Nanobody variants against a Mesorhizobium multi-ubiquitin domain-containing protein

A binder at this site had to cover nonpolar and aromatic side chains while accommodating the charged and polar groups around them. The target, a multi-ubiquitin domain-containing protein from Mesorhizobium, presented strands bearing valine, tyrosine, threonine and asparagine, bordered by loops that included several acidic residues and a lysine. Burying nonpolar surface generally helps association, whereas stripping water from a charge is costly unless a partner takes its place.

Target sequence, possibly one domain of the full protein: MAKEDHPKFSINIDGVHIEATSESMTGAELKQLAAKDQQYQLFLEGHGHDADRQIGDNEAVTLKNGMHFYTVPPATFG

Starting nanobody (VHH, 123 residues): EVQLVESGGGLVQPGGSLRLSCAASGFTSDIKSVGWFRQAPGQEREFVALIILSVDIADYSDSARGRFTISRDNAKNTVYLQMNSLKPEDTGVYFCAASSYASSTYVENYDYWGQGTQVTVSS

A model of the two together, with the target as the first chain:
């Protein structure tokens, strides 16, 4: 196995460019990578007219170059 | 052509309220968010609030949270910033801006800017 085979995935989280070295990361791992509070909710931007998708903390995401994620604050109780 | 026009600024006493409006036109489908930034004299622009257009969810700076509310109308051409419990340190020029990122607090990620509206909080 060549050392150069470690994939790098150019993704964006909250407007910050990130080079990820794993092809699969959970929502919790993605928030940690972006230094976001785990109570924030993670979304993956949809393409074209596709809706954005919420990513669960334990949900594995197969990373691809050009993925854009964002975080939103947790819902507040009233 | 993307255009953003702010209005609603003014002079207000501490503890007062103002509602800023941002009239938007010419948005393309790649615009994902609208934000408010402010700039005090001699300071850099700082993030205040944003709204993610696809989900209508807001986020705020620490200084704005609990006092300011960003929203938009059903026509989705106007974004508002309701500012309550205003303090002298809120004084500055408030800018509406649009970004191709859904959620970013960084000035450099906003490609389109309005002219700004002055907010002065003074006793």
């Amino acid at each position: 196995m060549a050392k150069e085979d470690h994939p790098k995935f150019s993704i964006n989280i909250d407007g910050v460019h990130i080079e990820a070295t794993s092809e699969s990361m959970t929502g919790a791992e993605l928030k940690q990578l972006a230094a976001k509070d785990q109570q924030y909710q993670l979304f993956l931007e949809g393409h074209g007219h596709d809706a954005d998708r919420q990513i669960g903390d334990n949900e594995a995401v197969t990373l691809k170059n050009g993925m854009h994620f964002y975080t939103v604050p947790p819902a507040t109780f009233g | 052509e993307v255009q953003l026009v702010e209005s609603g600024g003014g002079l207000v006493q501490p503890g007062g309220s103002l509602r800023l409006s941002c009239a938007a036109s010419g948005f393309t489908s790649d615009i994902k968010s609208v934000g408010w930034f402010r700039q005090a004299p001699g300071q850099e622009r700082e993030f205040v609030a944003l709204i993610i257009l696809s989900v209508d969810i807001a986020d705020y700076s620490d200084s704005a949270r609990g006092r300011f509310t960003i929203s938009r109308d059903n026509a989705k051409n106007t974004v508002y910033l309701q500012m309550n419990s205003l303090k002298p340190e809120d004084t500055g020029v408030y800018f509406c801006a649009a970004s191709s990122y859904a959620s970013s607090t960084y000035v450099e990620n906003y490609d389109y800017w309005g002219q700004g509206t002055q907010v002065t909080v003074s006793s």

All structures and outcomes here were computed, so experiments might tell a different story. Residues are numbered sequentially along each chain, without an antibody numbering scheme.

In the starting model, the binder's CDR2 laid Ile52, Ile57 and Asp59 against target Tyr70, Val72 and Pro73, respectively, and its Ser54 hydrogen-bonded to target Asp52 and Tyr70. In CDR3, Tyr101 rested on target Asn12, Gly15 and His68, Ala102 and Ser103 on target Tyr70, and Tyr106 on target Val16. Hydrogen bonds joined the backbone of binder Ala102 to target Glu45, and binder Asn109 to the backbone of target Gly15. Every mutation was in the binder, and each variant was built on the best design so far.

Variant 1. Valine in place of Ala58, compared with the starting design, was predicted to reduce affinity for the target. This CDR2 alanine only grazed target Pro73, and with valine the binder could not be placed reliably. A branched side chain may have disturbed the loop between binder Ile57 and Asp59, both contact residues. Alanine stayed.

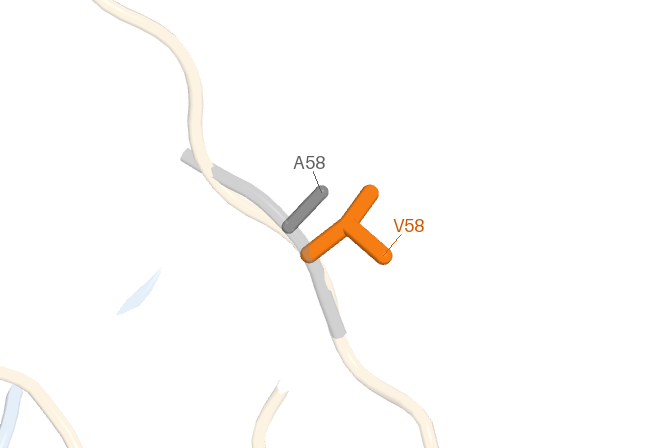
Valine in place of Ala58, with the old side chain gray and the new one orange; target residues, blue in these close-ups, were too distant to be drawn here. Throughout, dashed lines are the polar contacts of just the one model drawn; only those that persist from model to model count as bonds in the text.

Variant 2. With glycine in place of Ala58 and leucine in place of Tyr106, the modelled bond with the target was far stronger than in the starting design. Gly58 skimmed target Pro73 as alanine had, while in CDR3 the tyrosine's packing on target Val16 gave way to light leucine contact with Gly15 and Val16. Elsewhere, binder Lys32 gained a salt bridge to target Glu45, binder Asp59 gained a hydrogen bond to target Tyr40, and binder Ile52 shifted from target Tyr70 to Val72. Binder Ser54 lost its bond to target Asp52, and binder Tyr101 its packing on target Asn12. The binder may have settled into a better polar fit, though neither mutation could be credited alone. Both were carried forward.

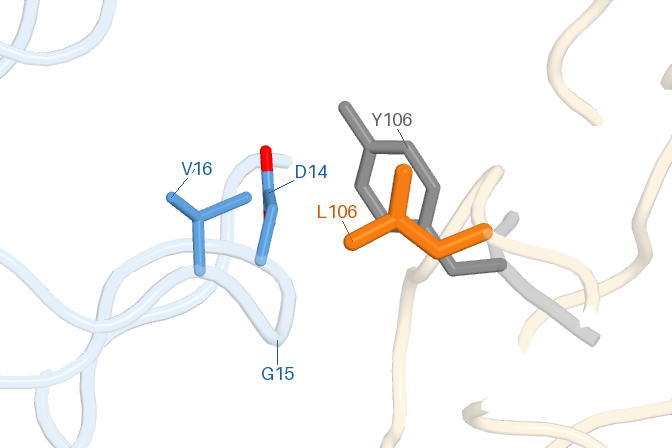
Leucine in place of Tyr106, with target Asp14, Gly15 and Val16.

Variant 3. Put simply, isoleucine in place of Asp59 was expected to make the binder stick less tightly than the best design so far. The aspartate had hydrogen-bonded to target Tyr40 and lain against Tyr40 and Pro73. Isoleucine met target Val72 and Pro73, but its side chain could accept no hydrogen bond, and several other contacts reverted to their starting arrangement. Nonpolar packing seemed a poor exchange for the polar link, and Asp59 was retained.

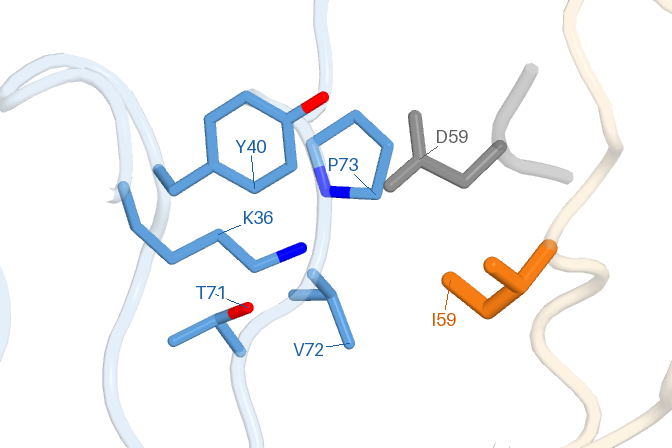
Isoleucine in place of Asp59, with target residues including Tyr40, Val72 and Pro73.

Variant 4. The mutant with glycine in place of Ser104 was predicted to bind about as well as the best design so far. This CDR3 serine brushed target Asp14 and Gly15, and glycine brushed only Asp14. Added packing by binder Lys32, Tyr101 and Asn109 brought no clear benefit. The serine side chain probably contributed little, but with nothing gained it was left in place.

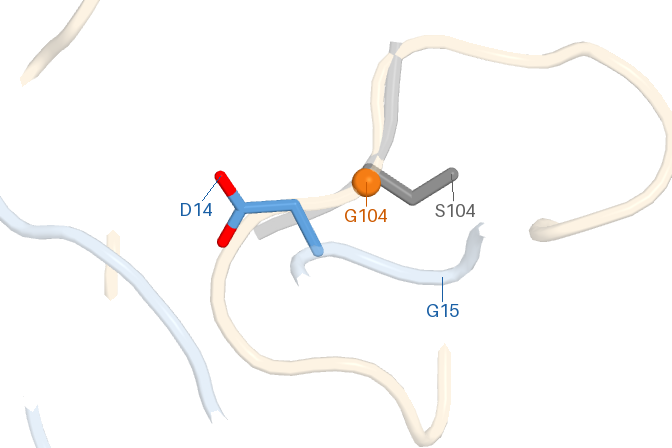
Glycine in place of Ser104, with target Asp14 and Gly15.

Variant 5. Valine in place of Gly58, together with arginine in place of Ser104, was computed to be strongly unfavorable relative to the best design so far. Both original residues had made only marginal contact, and the variant gave no dependable model of the complex. Valine at 58 had already fared badly alone, but the arginine's share could not be separated out. Neither mutation was kept.

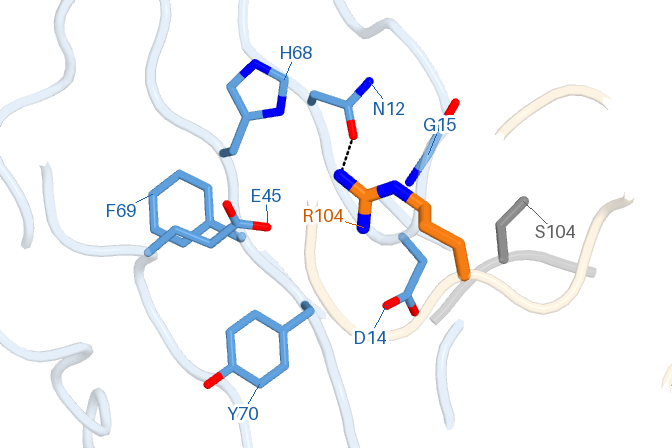
Arginine in place of Ser104, with target residues including Asp14, Gly15, Glu45 and Tyr70.

Variant 6. Valine was tried in place of Ile57, and predicted binding rose above that of the best design so far. Although one carbon smaller, valine kept the CDR2 contacts with target Val72 and Pro73, and binder Tyr101 regained its packing on target Asn12. The shorter side chain may have fitted this nonpolar patch more comfortably. Val57 was carried forward.

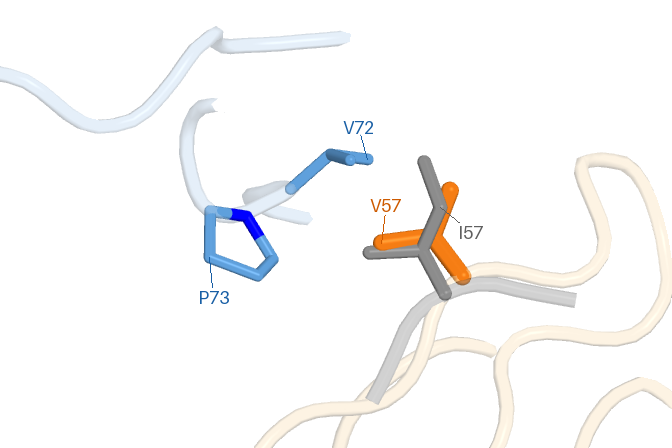
Valine in place of Ile57, with target Val72 and Pro73.

Variant 7. Glycine in place of Ala102, compared with the best design so far, was predicted to reduce affinity. The alanine had sat against target Tyr70. Glycine gave up that contact, although its backbone hydrogen-bonded to target Glu45 and binder Tyr101 reached target His68. Losing the methyl group, and perhaps loosening CDR3, apparently outweighed those gains. Alanine stayed.

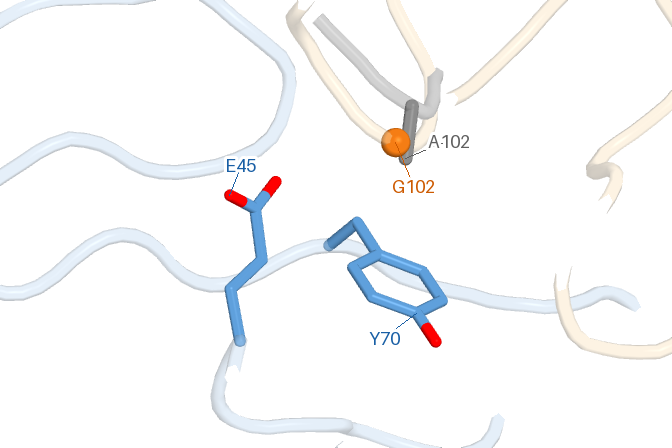
Glycine in place of Ala102, with target Glu45 and Tyr70.

Variant 8. With phenylalanine in place of Ala102, the modelled bond with the target was far weaker than in the best design so far. The new residue lay against target Glu45 as well as Tyr70, while binder Tyr101 lost its packing on target Asn12. The bulky ring may have crowded the interface or screened the glutamate from water. Taken with the glycine result, this suggested a space suited to a methyl group, and the mutation was dropped.

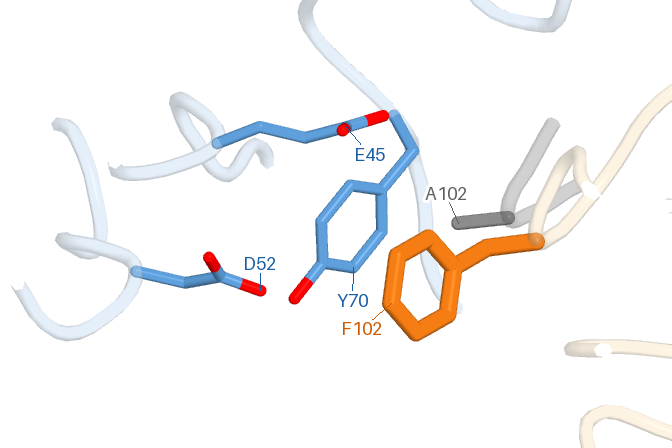
Phenylalanine in place of Ala102, with target Glu45, Asp52 and Tyr70.

Variant 9. Aspartate in place of Asn109 was expected to make the binder stick much less tightly than the best design so far. This CDR3 asparagine had hydrogen-bonded to the backbone of target Gly15, and no trustworthy binding geometry emerged without it. Aspartate has nearly the same shape but lacks the amide's donor group and brings a negative charge toward an already acidic site. Either difference could have mattered, and Asn109 was retained.

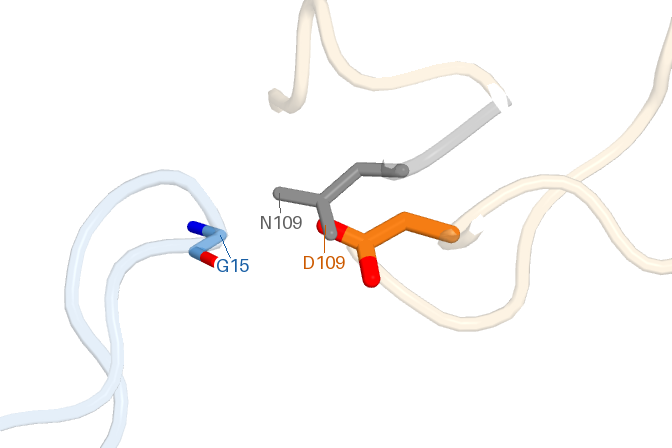
Aspartate in place of Asn109, with target Gly15.

Variant 10. The mutant with threonine in place of Ser103 was predicted to bind far less avidly than the best design so far. Serine had made glancing contact with target Asp14, Gly15, Tyr70 and Thr71. Threonine pressed against target Asp14, hydrogen-bonded to it and formed a backbone-to-backbone bond with Gly15. These added contacts did not explain the loss, and the mutation was set aside.

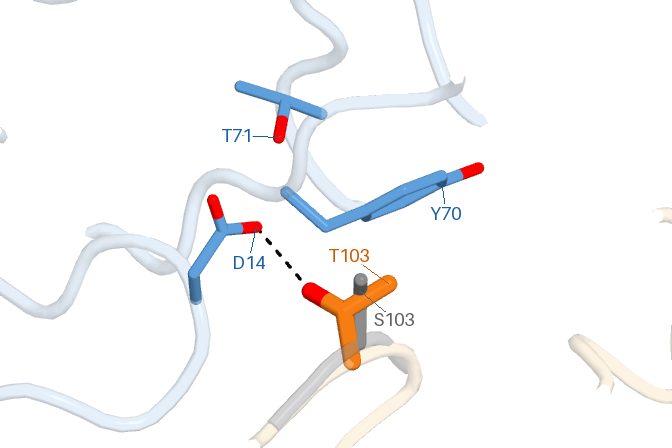
Threonine in place of Ser103, with target Asp14, Tyr70 and Thr71.

Variant 11. Tyrosine in place of Ser103 was computed to be highly unfavorable against the best design so far. The binder's position on the target became uncertain, so no new contacts could be read. A large ring plausibly lacked room where serine had fitted near target Asp14 and Thr71. Serine stayed.

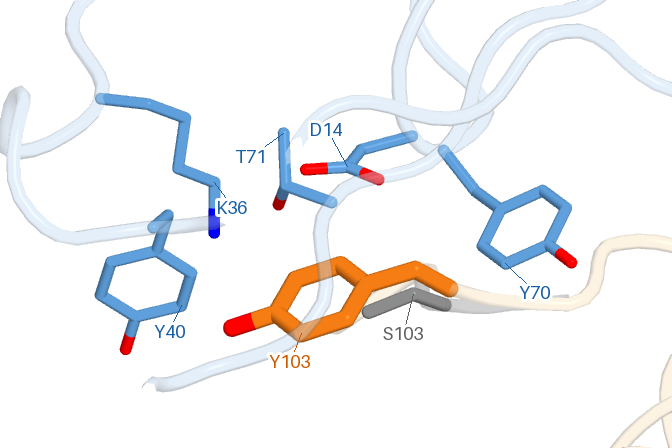
Tyrosine in place of Ser103, overlaid on the earlier design's pose, with target residues including Asp14, Tyr70 and Thr71.

Variant 12. Valine was tried in place of Ile52, and modelled binding dropped below that of the best design so far. In that design the CDR2 isoleucine spanned target Tyr70 and Val72, whereas valine reached only Tyr70. The same trimming that had helped at binder position 57 thus cost a nonpolar contact here, which probably accounted for the decline. Ile52 was retained.

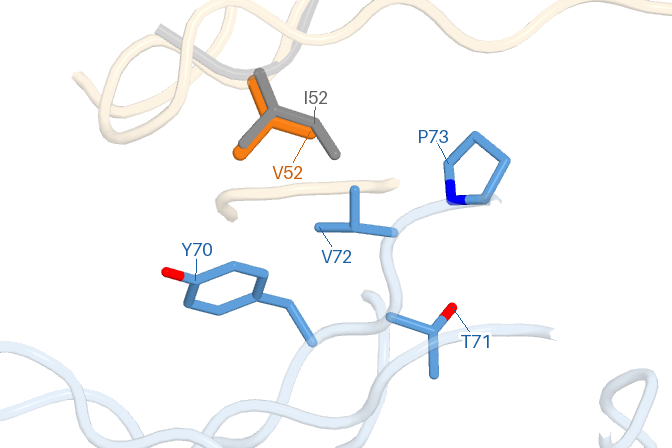
Valine in place of Ile52, with target Tyr70, Thr71, Val72 and Pro73.

Variant 13. Tryptophan in place of Asp59 and glutamine in place of Asn109, compared with the best design so far, were predicted to reduce affinity sharply. The original residues had hydrogen-bonded to target Tyr40 and Gly15, respectively, and the variant yielded no credible complex. Tryptophan's bulk or glutamine's extra length could have upset those bonds, but their effects were not separable. Neither was kept.

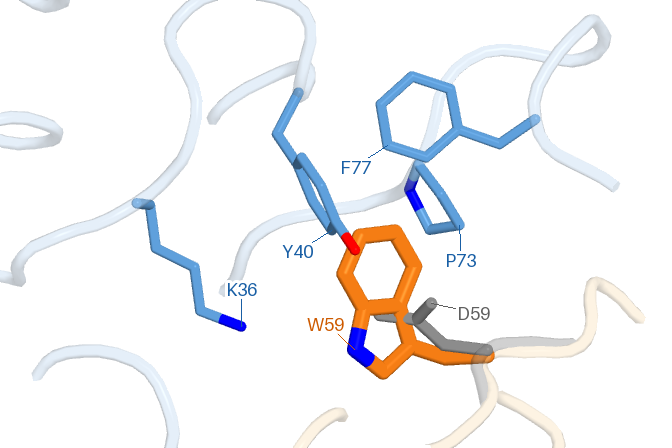
Tryptophan in place of Asp59, overlaid on the earlier design's pose, with target Lys36, Tyr40, Pro73 and Phe77.

Variant 14. With isoleucine in place of Ser54, the computed bond with the target was stronger than in the best design so far. At this CDR2 position, both residues only brushed target Asp52 and Tyr70, so the contacts offered no explanation for the gain. The serine no longer made its starting hydrogen bonds, which may have made its hydroxyl dispensable. Ile54 was carried forward.

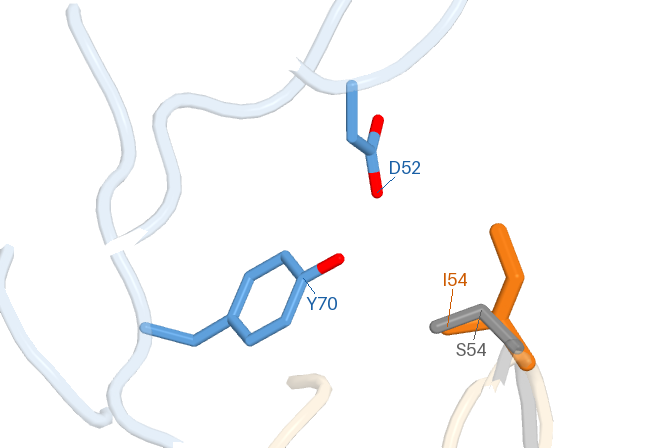
Isoleucine in place of Ser54, with target Asp52 and Tyr70.

Variant 15. Arginine in place of Ser103 was expected to make the binder stick less tightly than the best design so far. Where serine had touched lightly, arginine lay against target Asp14 and Thr71 and formed a salt bridge with Asp14, but it also approached the positive charge of target Lys36. Repulsion and the cost of housing a larger side chain may have outweighed the bridge. Serine again stayed.

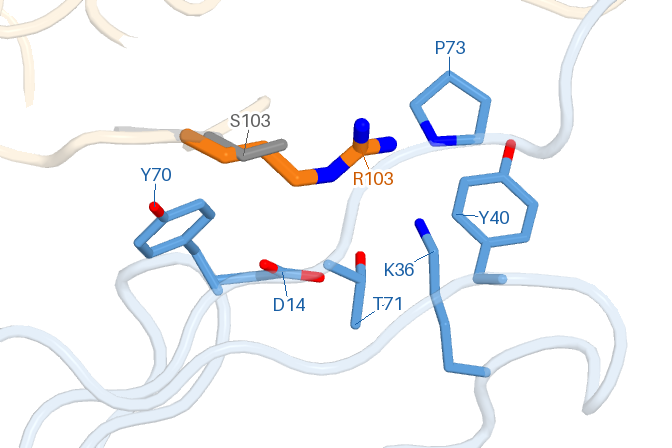
Arginine in place of Ser103, with target residues including Asp14, Lys36 and Thr71.

Variant 16. The mutant with glutamate in place of both Asp59 and Ser104 was predicted to bind far less avidly than the best design so far. Its placement was too uncertain to assign contacts. The longer acid at 59 may have missed the hydrogen bond to target Tyr40, and the new acid at 104 may have repelled target Asp14. Neither was tested alone, and both were dropped.

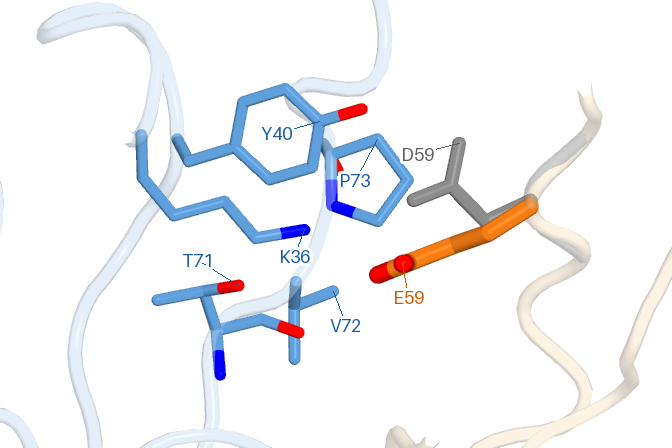
Glutamate in place of Asp59, overlaid on the earlier design's pose, with target residues including Lys36, Tyr40 and Pro73.

Variant 17. Asparagine in place of Val57 was computed to be strongly unfavorable relative to the best design so far. Valine had covered target Val72 and Pro73, and with asparagine no reliable binding mode was found. A polar amide was probably ill suited to side chains that offered it no hydrogen-bonding partner. Val57 was retained.

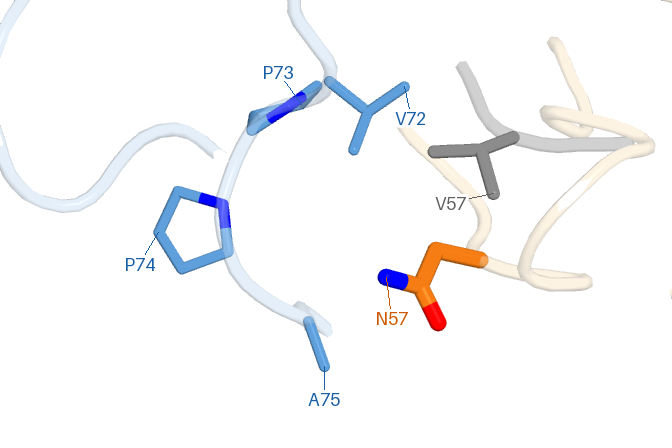
Asparagine in place of Val57, with target Val72, Pro73, Pro74 and Ala75.

The best design overall was variant 14, which carried isoleucine in place of Ser54, valine in place of Ile57, glycine in place of Ala58 and leucine in place of Tyr106. It was predicted to bind far better than the starting design, and its interface was modelled with confidence.

Final sequence: EVQLVESGGGLVQPGGSLRLSCAASGFTSDIKSVGWFRQAPGQEREFVALIILIVDVGDYSDSARGRFTISRDNAKNTVYLQMNSLKPEDTGVYFCAASSYASSTLVENYDYWGQGTQVTVSS

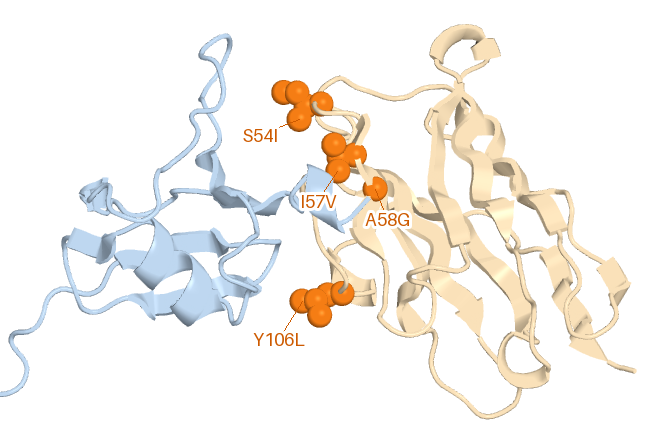
The whole final complex, with the target pale blue, the binder pale orange and the side chains that differ from the start as orange spheres.

The predictions favored a binder that covered target Tyr70, Val72 and Pro73 with closely sized nonpolar side chains: isoleucine at 52, valine at 57 and alanine at 102, supported by the unvaried Val55. Around that patch they favored aspartate at 59, bonded to target Tyr40, and asparagine at 109, bonded to the backbone of target Gly15. Binder Lys32 paired with target Glu45, and binder Tyr101 covered target Asn12 and Gly15, though neither was tested by mutation. Among the binder's lightly contacting positions, the models preferred isoleucine at 54, serine at 103, and glycine at 58 together with leucine at 106, while 104 tolerated serine or glycine. They argued against valine at 52 or 58, a polar amide at 57, isoleucine at 59, an acid at 109, glycine or an aromatic ring at 102, and every larger residue tried at 103, even those that added a hydrogen bond or salt bridge.